# Mutating a minibinder against an Actinomycetota rubredoxin

The starting design is a 64-residue helical minibinder that lies against its target, a rubredoxin from Actinomycetota, mainly through helices 3 and 4.

Target: MKLKHICEVCGREDILTPKEAFDAGWDYPPEMGTFGIVSQRTCPNCPINKTVWWKIAVEHKSPSTLPDEDKAVIERILHEPESILVDE

Starting binder: GRVSREEFLRMAREAFRPYGEEHFRRFESDENVVRAFYDEVNLMPTREEMELRLRYLVRKFARQ

This is the structural model for those sequences.
């Protein structure tokens, strides 16, 4: 099934299957809805260290102190797959 | 039933092997990164999913 892959760092969008996305170099976990985890969603050209996950997990920032754009990334991730379904 | 830190580091070394020892040493030298990867992997319900998640993390880490 194809999904709209949306890079949390640069906003690049690609309509791909999970396998196509992995092969192209996306870090976009194939286990949608995994346990409320805000794992990174990045295109092939963007670094892991600018992701929301990195800020929370590695830099120990509180989610409540993040800018609104980061909070919107969290909301999109937590509502997958519905938030990334392909429009017709 | 979660993997120990020792077993996790063995898994991580193997996942880093295609990218070279330098990348594993860079990863291993940053305790905050090691801890973050360890915690993320241990949220996966099966060993197969742990290894898959680790492969994703390692590839992205090694390429930046």

Binder helix 3 runs across the target's helical residues Trp53, Trp54, Ala57 and Val58. Helix 4 faces the target's Phe22 and the loops around Asp27 and Thr42, and the binder's tail reaches the target's Ile48.

Every structure and binding outcome here is computed, not measured. Each variant is built on the best design so far and compared with it, and mutations are always in the binder.

## Arg55Lys

Arg55, in helix 4, only grazes the target's Phe22. Swapping it for lysine should leave binding about the same. Lys55 rests against Phe22, probably much as any long, flexible side chain could here. The mutation is not kept.

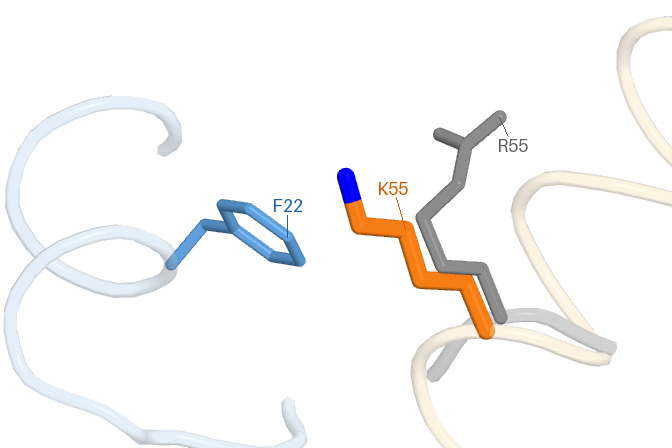
Arg55Lys beside the target's Phe22, with the old side chain in gray, the new one in orange and target residues in blue. Each close-up shows one of several predicted models, with close polar atoms joined by dashes; some don't hold up in repeat predictions, and the text doesn't count them.

## Leu43Trp

Leu43, in helix 3, leans on the target's Ile37. The binder bearing Leu43Trp is predicted to stick about as well as the best design so far. The indole meets the same Ile37 and finds no new partner, suggesting room for bulk but little reward for it. Leucine stays.

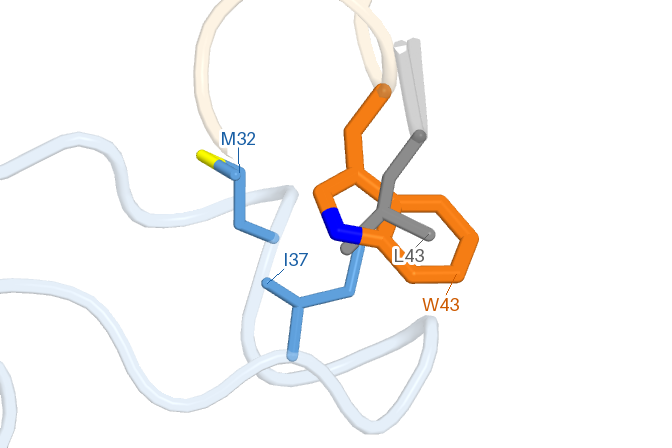
Leu43Trp with the target's Met32 and Ile37.

## Arg53Tyr

The binder's Arg53, in helix 4, forms a salt bridge with the target's Asp27 and a hydrogen bond to Gln40. With Arg53Tyr, the predicted interaction suffers badly, and the binder has no reliable placement. A rigid, neutral ring probably cannot replace arginine's reach and charge among these polar loops. Arginine stays.

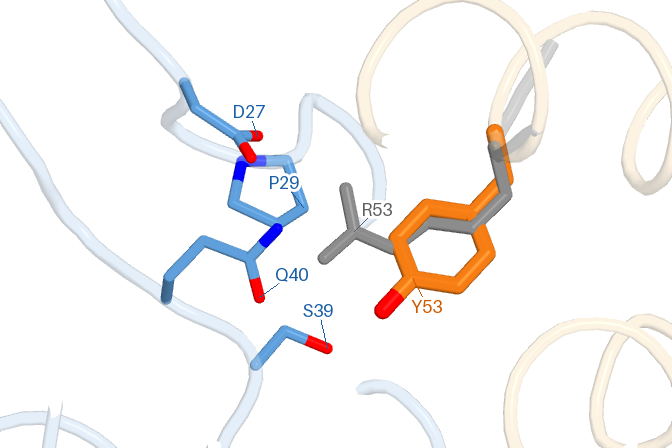
Arg53Tyr laid onto the earlier design's pose, with the target's Asp27, Pro29, Ser39 and Gln40.

## Gln64Ala

The terminal Gln64 lies against the target's Pro47 and Ile48 and hydrogen-bonds to the backbone of Ile48 and Asn49. For Gln64Ala, computed affinity roughly matches the best design so far. Alanine makes no lasting contact, so the glutamine's bonds seem to be worth little, perhaps because a chain end is mobile and solvated. The mutation is dropped.

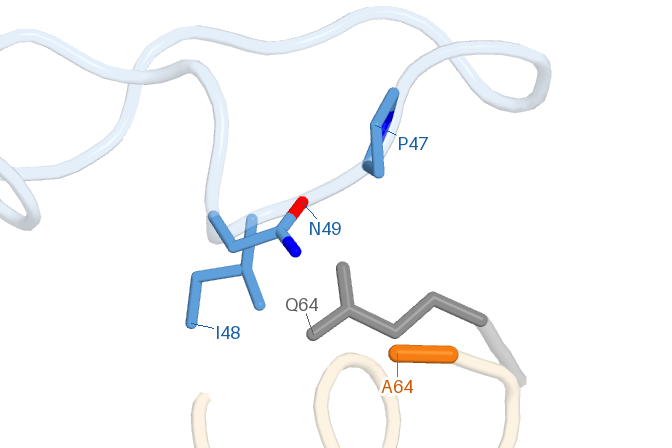
Gln64Ala near the target's Pro47, Ile48 and Asn49.

## Ala36Tyr

Ala36, in helix 3, sits against the target's Trp53 and Ala57. Putting tyrosine here should make binding far weaker. No convincing complex emerges, likely because the two helices approach closely enough for a methyl group but not for a ring. Alanine stays.

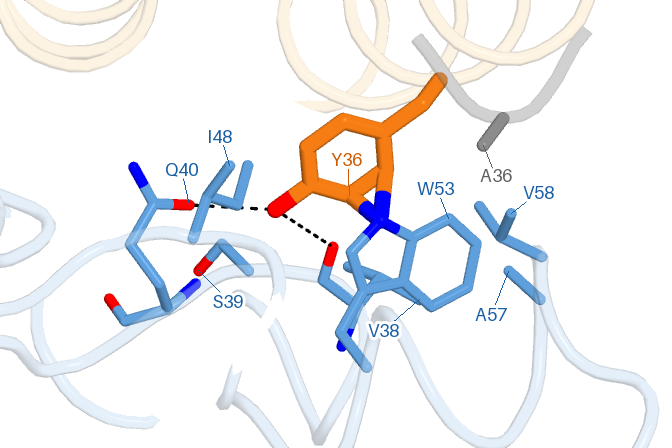
Ala36Tyr amid target residues including Trp53, Ala57 and Val58.

## Asn32Ser + Ala36Phe + Phe61Arg

Asn32 touches the target's Val58 and hydrogen-bonds to His60, Ala36 meets Trp53 and Ala57, and the binder's Phe61 lies against the target's Trp54. The triple variant is expected to stick far worse than the best design so far, and its position is uncertain. Another ring at 36 is a suspect, but shortening residue 32 or putting a charge beside Trp54 could also hurt. None is kept.

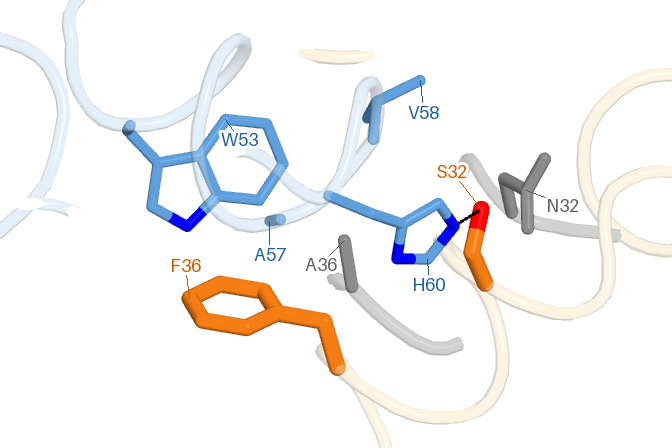
Ala36Phe and Asn32Ser with the target's Trp53, Ala57, Val58 and His60.

## Ala36Leu + Tyr56Phe + Leu57Tyr

Ala36 and the binder's Leu57 both touch the target's Trp53, while Tyr56 covers the target's Phe22, Asp27 and Pro30. The modelled interaction suffers heavily with these mutations, leaving no trustworthy pose. Larger side chains at 36 and 57 may crowd Trp53, though their effects cannot be separated from the loss of the hydroxyl at 56. All are discarded.

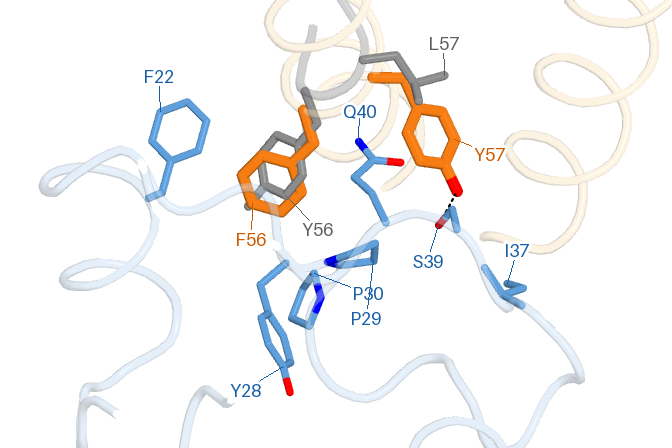
Tyr56Phe and Leu57Tyr with target residues including Phe22, Pro30, Ile37 and Gln40.

## Glu49Asp + Leu52Phe + Arg59Leu

In helix 4, Glu49 sits near the target's like-charged Glu31, and Leu52 brushes Pro30. Arg59 hydrogen-bonds to the backbone of the target's Phe22 and Trp26 and lies along Phe22 and Gly25. Predicted affinity for this variant is lower than for the best design so far.

Asp49 skims Glu31 and Met32, and Phe52 settles against Phe22 and Pro29. Leu59 has no stable contact, and the binder's Gln64 loses its bond to Ile48. Losing arginine's backbone bonds plausibly outweighs the new packing, but this variant cannot isolate that. The set is not kept.

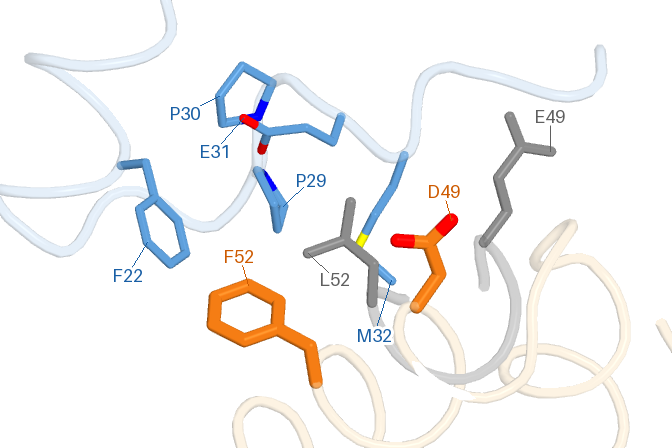
Leu52Phe and Glu49Asp with the target's Phe22, Pro29, Pro30, Glu31 and Met32.

## Ala36Pro

This mutation replaces the methyl group facing the target's Trp53 and Ala57 with proline's compact ring. It should weaken binding, and the resulting placement is doubtful. Proline is slightly bulkier than alanine and lacks the amide hydrogen a helix needs, so it may distort helix 3 at a close contact. Alanine is retained.

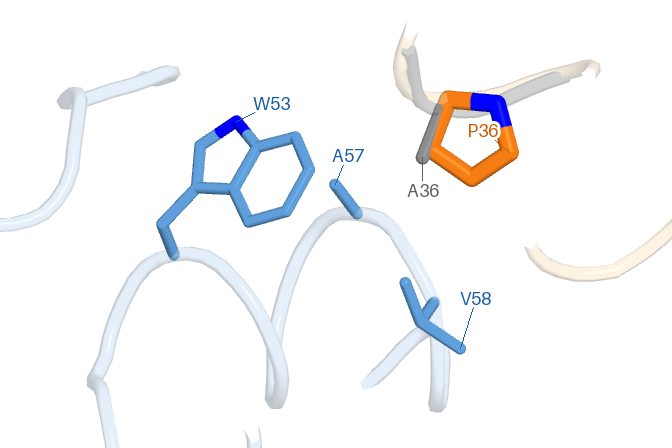
Ala36Pro facing the target's Trp53, Ala57 and Val58.

## Leu52Asp

Leu52 makes only glancing contact with the target's Pro30. The binder bearing Leu52Asp is predicted to hold on about as well as the best design so far. Asp52 has no consistent target partner, which suggests that this position is peripheral enough to leave a charge in water. Leucine stays.

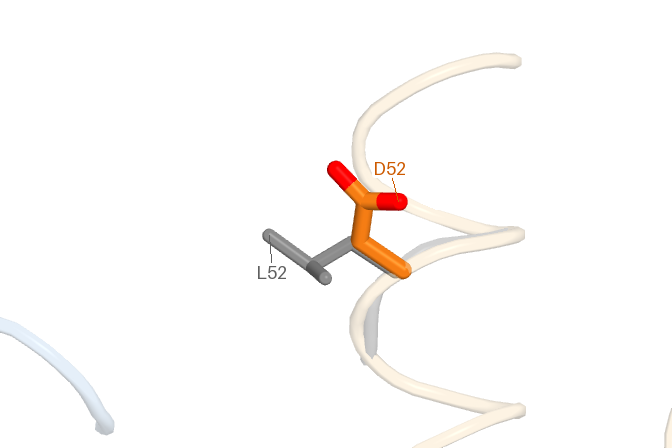
Leu52Asp, with the old binder laid onto the new pose and no target residue close enough to draw.

## Ala36Arg

Here Ala36, next to the target's Trp53 and Ala57, becomes long, flexible and charged. The computed interaction suffers greatly, with no dependable binding arrangement. Flexibility apparently does not make up for size, and burying a charge would add to the cost. Every replacement tried at 36 fits a snug site that suits a small, helix-friendly residue, and alanine stays.

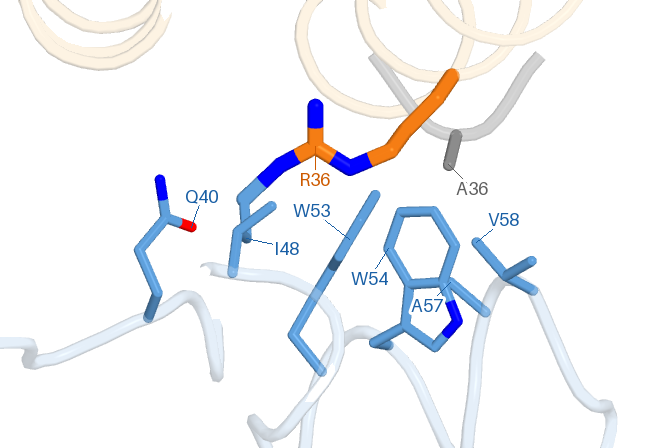
Ala36Arg among target residues including Ile48, Trp53, Trp54 and Ala57.

## Glu40Leu

Glu40, in helix 3, hydrogen-bonds to the target's Ser39 and Trp53 and lies against that tryptophan. With Glu40Leu, predicted affinity rises far above the best design so far.

Leu40 nestles against Ser39 and Trp53. The binder's Arg53 gains a hydrogen bond to Ser39, both it and Tyr56 reach the target's Met32, and Glu49 no longer sits close to Glu31. Glutamate's hydrogen bonds probably did not repay the cost of stripping water from its charge, whereas leucine covers the indole without that penalty. Glu40Leu is carried forward.

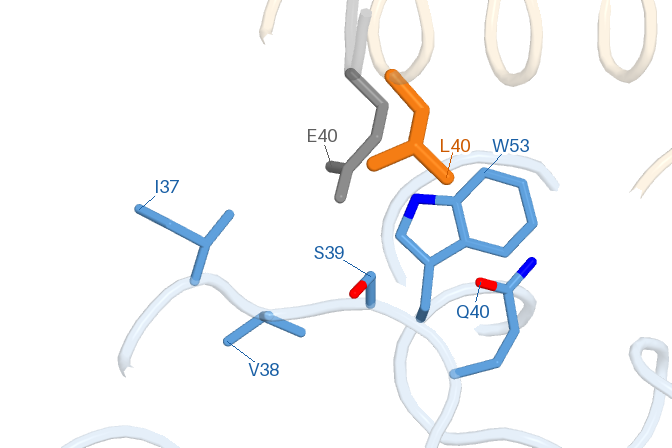
Glu40Leu with the target's Ile37, Val38, Ser39, Gln40 and Trp53.

## Tyr56Gln

In the Leu40 design, Tyr56 rests on the target's Phe22 and Met32. Adding Tyr56Gln should make binding tighter.

Gln56 touches Phe22 and Asp27 and hydrogen-bonds to the backbone of Trp26 and Tyr28. Its amide can both donate and accept, which likely suits this loop's exposed backbone better than a ring does. The binder's Met44 and Pro45 also gain contact with the target's Thr34. Meanwhile, the binder's Phe37 loses touch with Ile48, its Arg53 leaves Met32, and Glu49 is near Glu31 again. Tyr56Gln joins Glu40Leu.

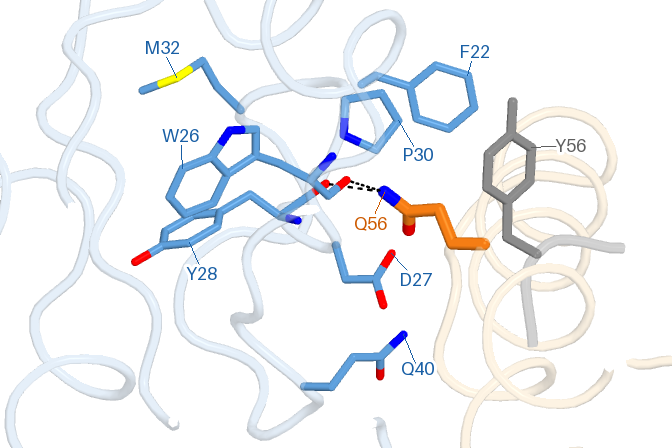
Tyr56Gln with target residues including Phe22, Trp26, Asp27 and Tyr28.

## Phe37Gln

The binder's Phe37, in helix 3, lies against the target's Trp53. The Phe37Gln variant is expected to stick far worse than the best design so far, and it finds no well-defined pose. A polar amide is probably a poor substitute for a ring on this hydrophobic surface, and the phenylalanine may also support the binder's own fold. It stays.

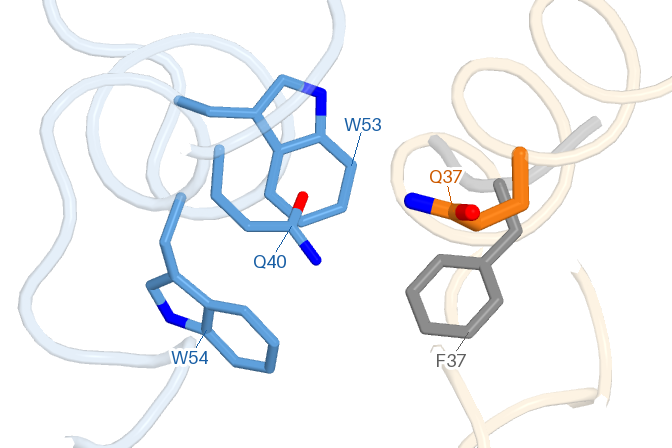
Phe37Gln near the target's Gln40, Trp53 and Trp54.

## Leu43Gln + Arg55Trp + Gln64Leu

At this point Leu43 touches the target's Ile37, Arg55 rests on Phe22, and Gln64 only skims Pro47, Ile48 and Asn49. The predicted interaction benefits from the combination.

Gln43 and Trp55 keep the same partners, Leu64 tucks against the target's Ile48, Asn49 and Trp54, and the binder's Met44 gains Ile37. Hydrophobic packing at the tail and an aromatic pairing with Phe22 are both plausible reasons, but no mutation can be credited alone. All three are carried forward.

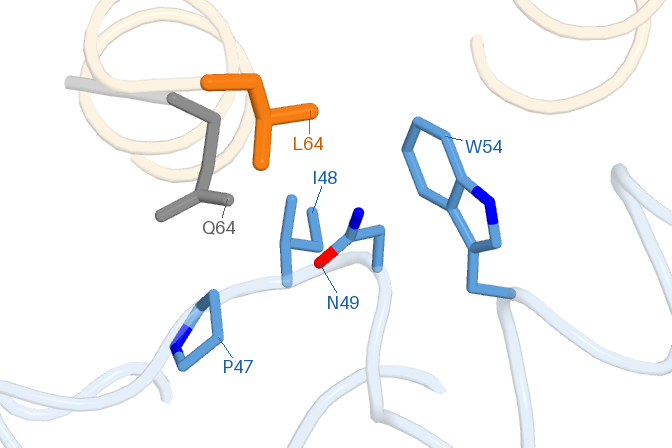
Gln64Leu with the target's Pro47, Ile48, Asn49 and Trp54.

## Arg59Ile

Arg59 now lies along the target's Gly25, hydrogen-bonds to the backbone of Gly25 and Trp26, and forms a salt bridge with Asp27. With Arg59Ile, computed affinity falls far below the best design so far.

Ile59 makes no sustained contact, and the binder's Met44 loses Ile37. Like leucine earlier, isoleucine is short and nonpolar, so it presumably cannot replace a guanidinium that reaches backbone carbonyls and a carboxylate. Arginine stays.

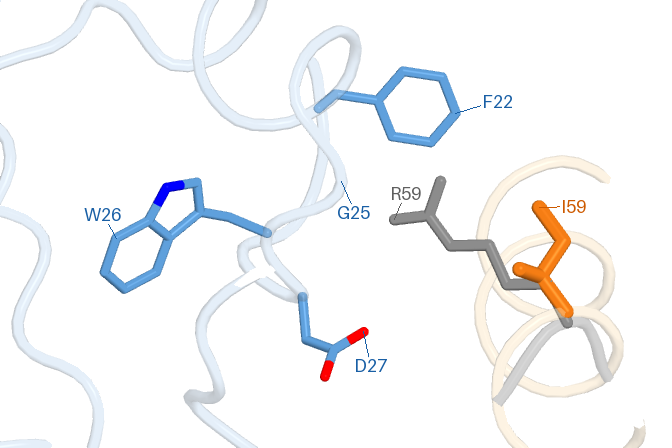
Arg59Ile beside the target's Phe22, Gly25, Trp26 and Asp27.

## The resulting design

The overall best carries Glu40Leu + Leu43Gln + Arg55Trp + Tyr56Gln + Gln64Leu. It is predicted to bind far better than the start, with a confidently modelled interface.

Final binder: GRVSREEFLRMAREAFRPYGEEHFRRFESDENVVRAFYDLVNQMPTREEMELRLWQLVRKFARL

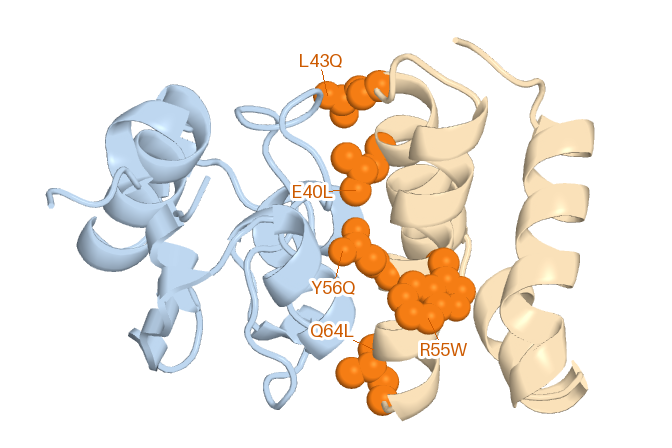
The whole final complex, with the target in pale blue, the binder in pale orange and side chains that differ from the start as orange spheres.

## What this target wants from a binder

Around the target's Trp53, the predictions favor close nonpolar packing: alanine at binder position 36, phenylalanine at 37 and leucine at 40. Val33, Leu57 and Phe61 extend this patch across Trp53 and Trp54, though none was changed alone.

Along the target's Gly25 to Tyr28 loop, they favor polar side chains that reach the backbone and Asp27: arginine at 53, glutamine at 56 and arginine at 59. The binder's Lys60, never varied, also pairs with Asp27 and hydrogen-bonds to Thr42 and the backbone of Cys43 and Cys46.

Positions 43, 52, 55 and 64 appear more forgiving, and Gln43, Trp55 and Leu64 are favored only as a set. The predictions argue against bulk or proline at 36, glutamine at 37, glutamate at 40, tyrosine at 53 and a short hydrophobic residue at 59.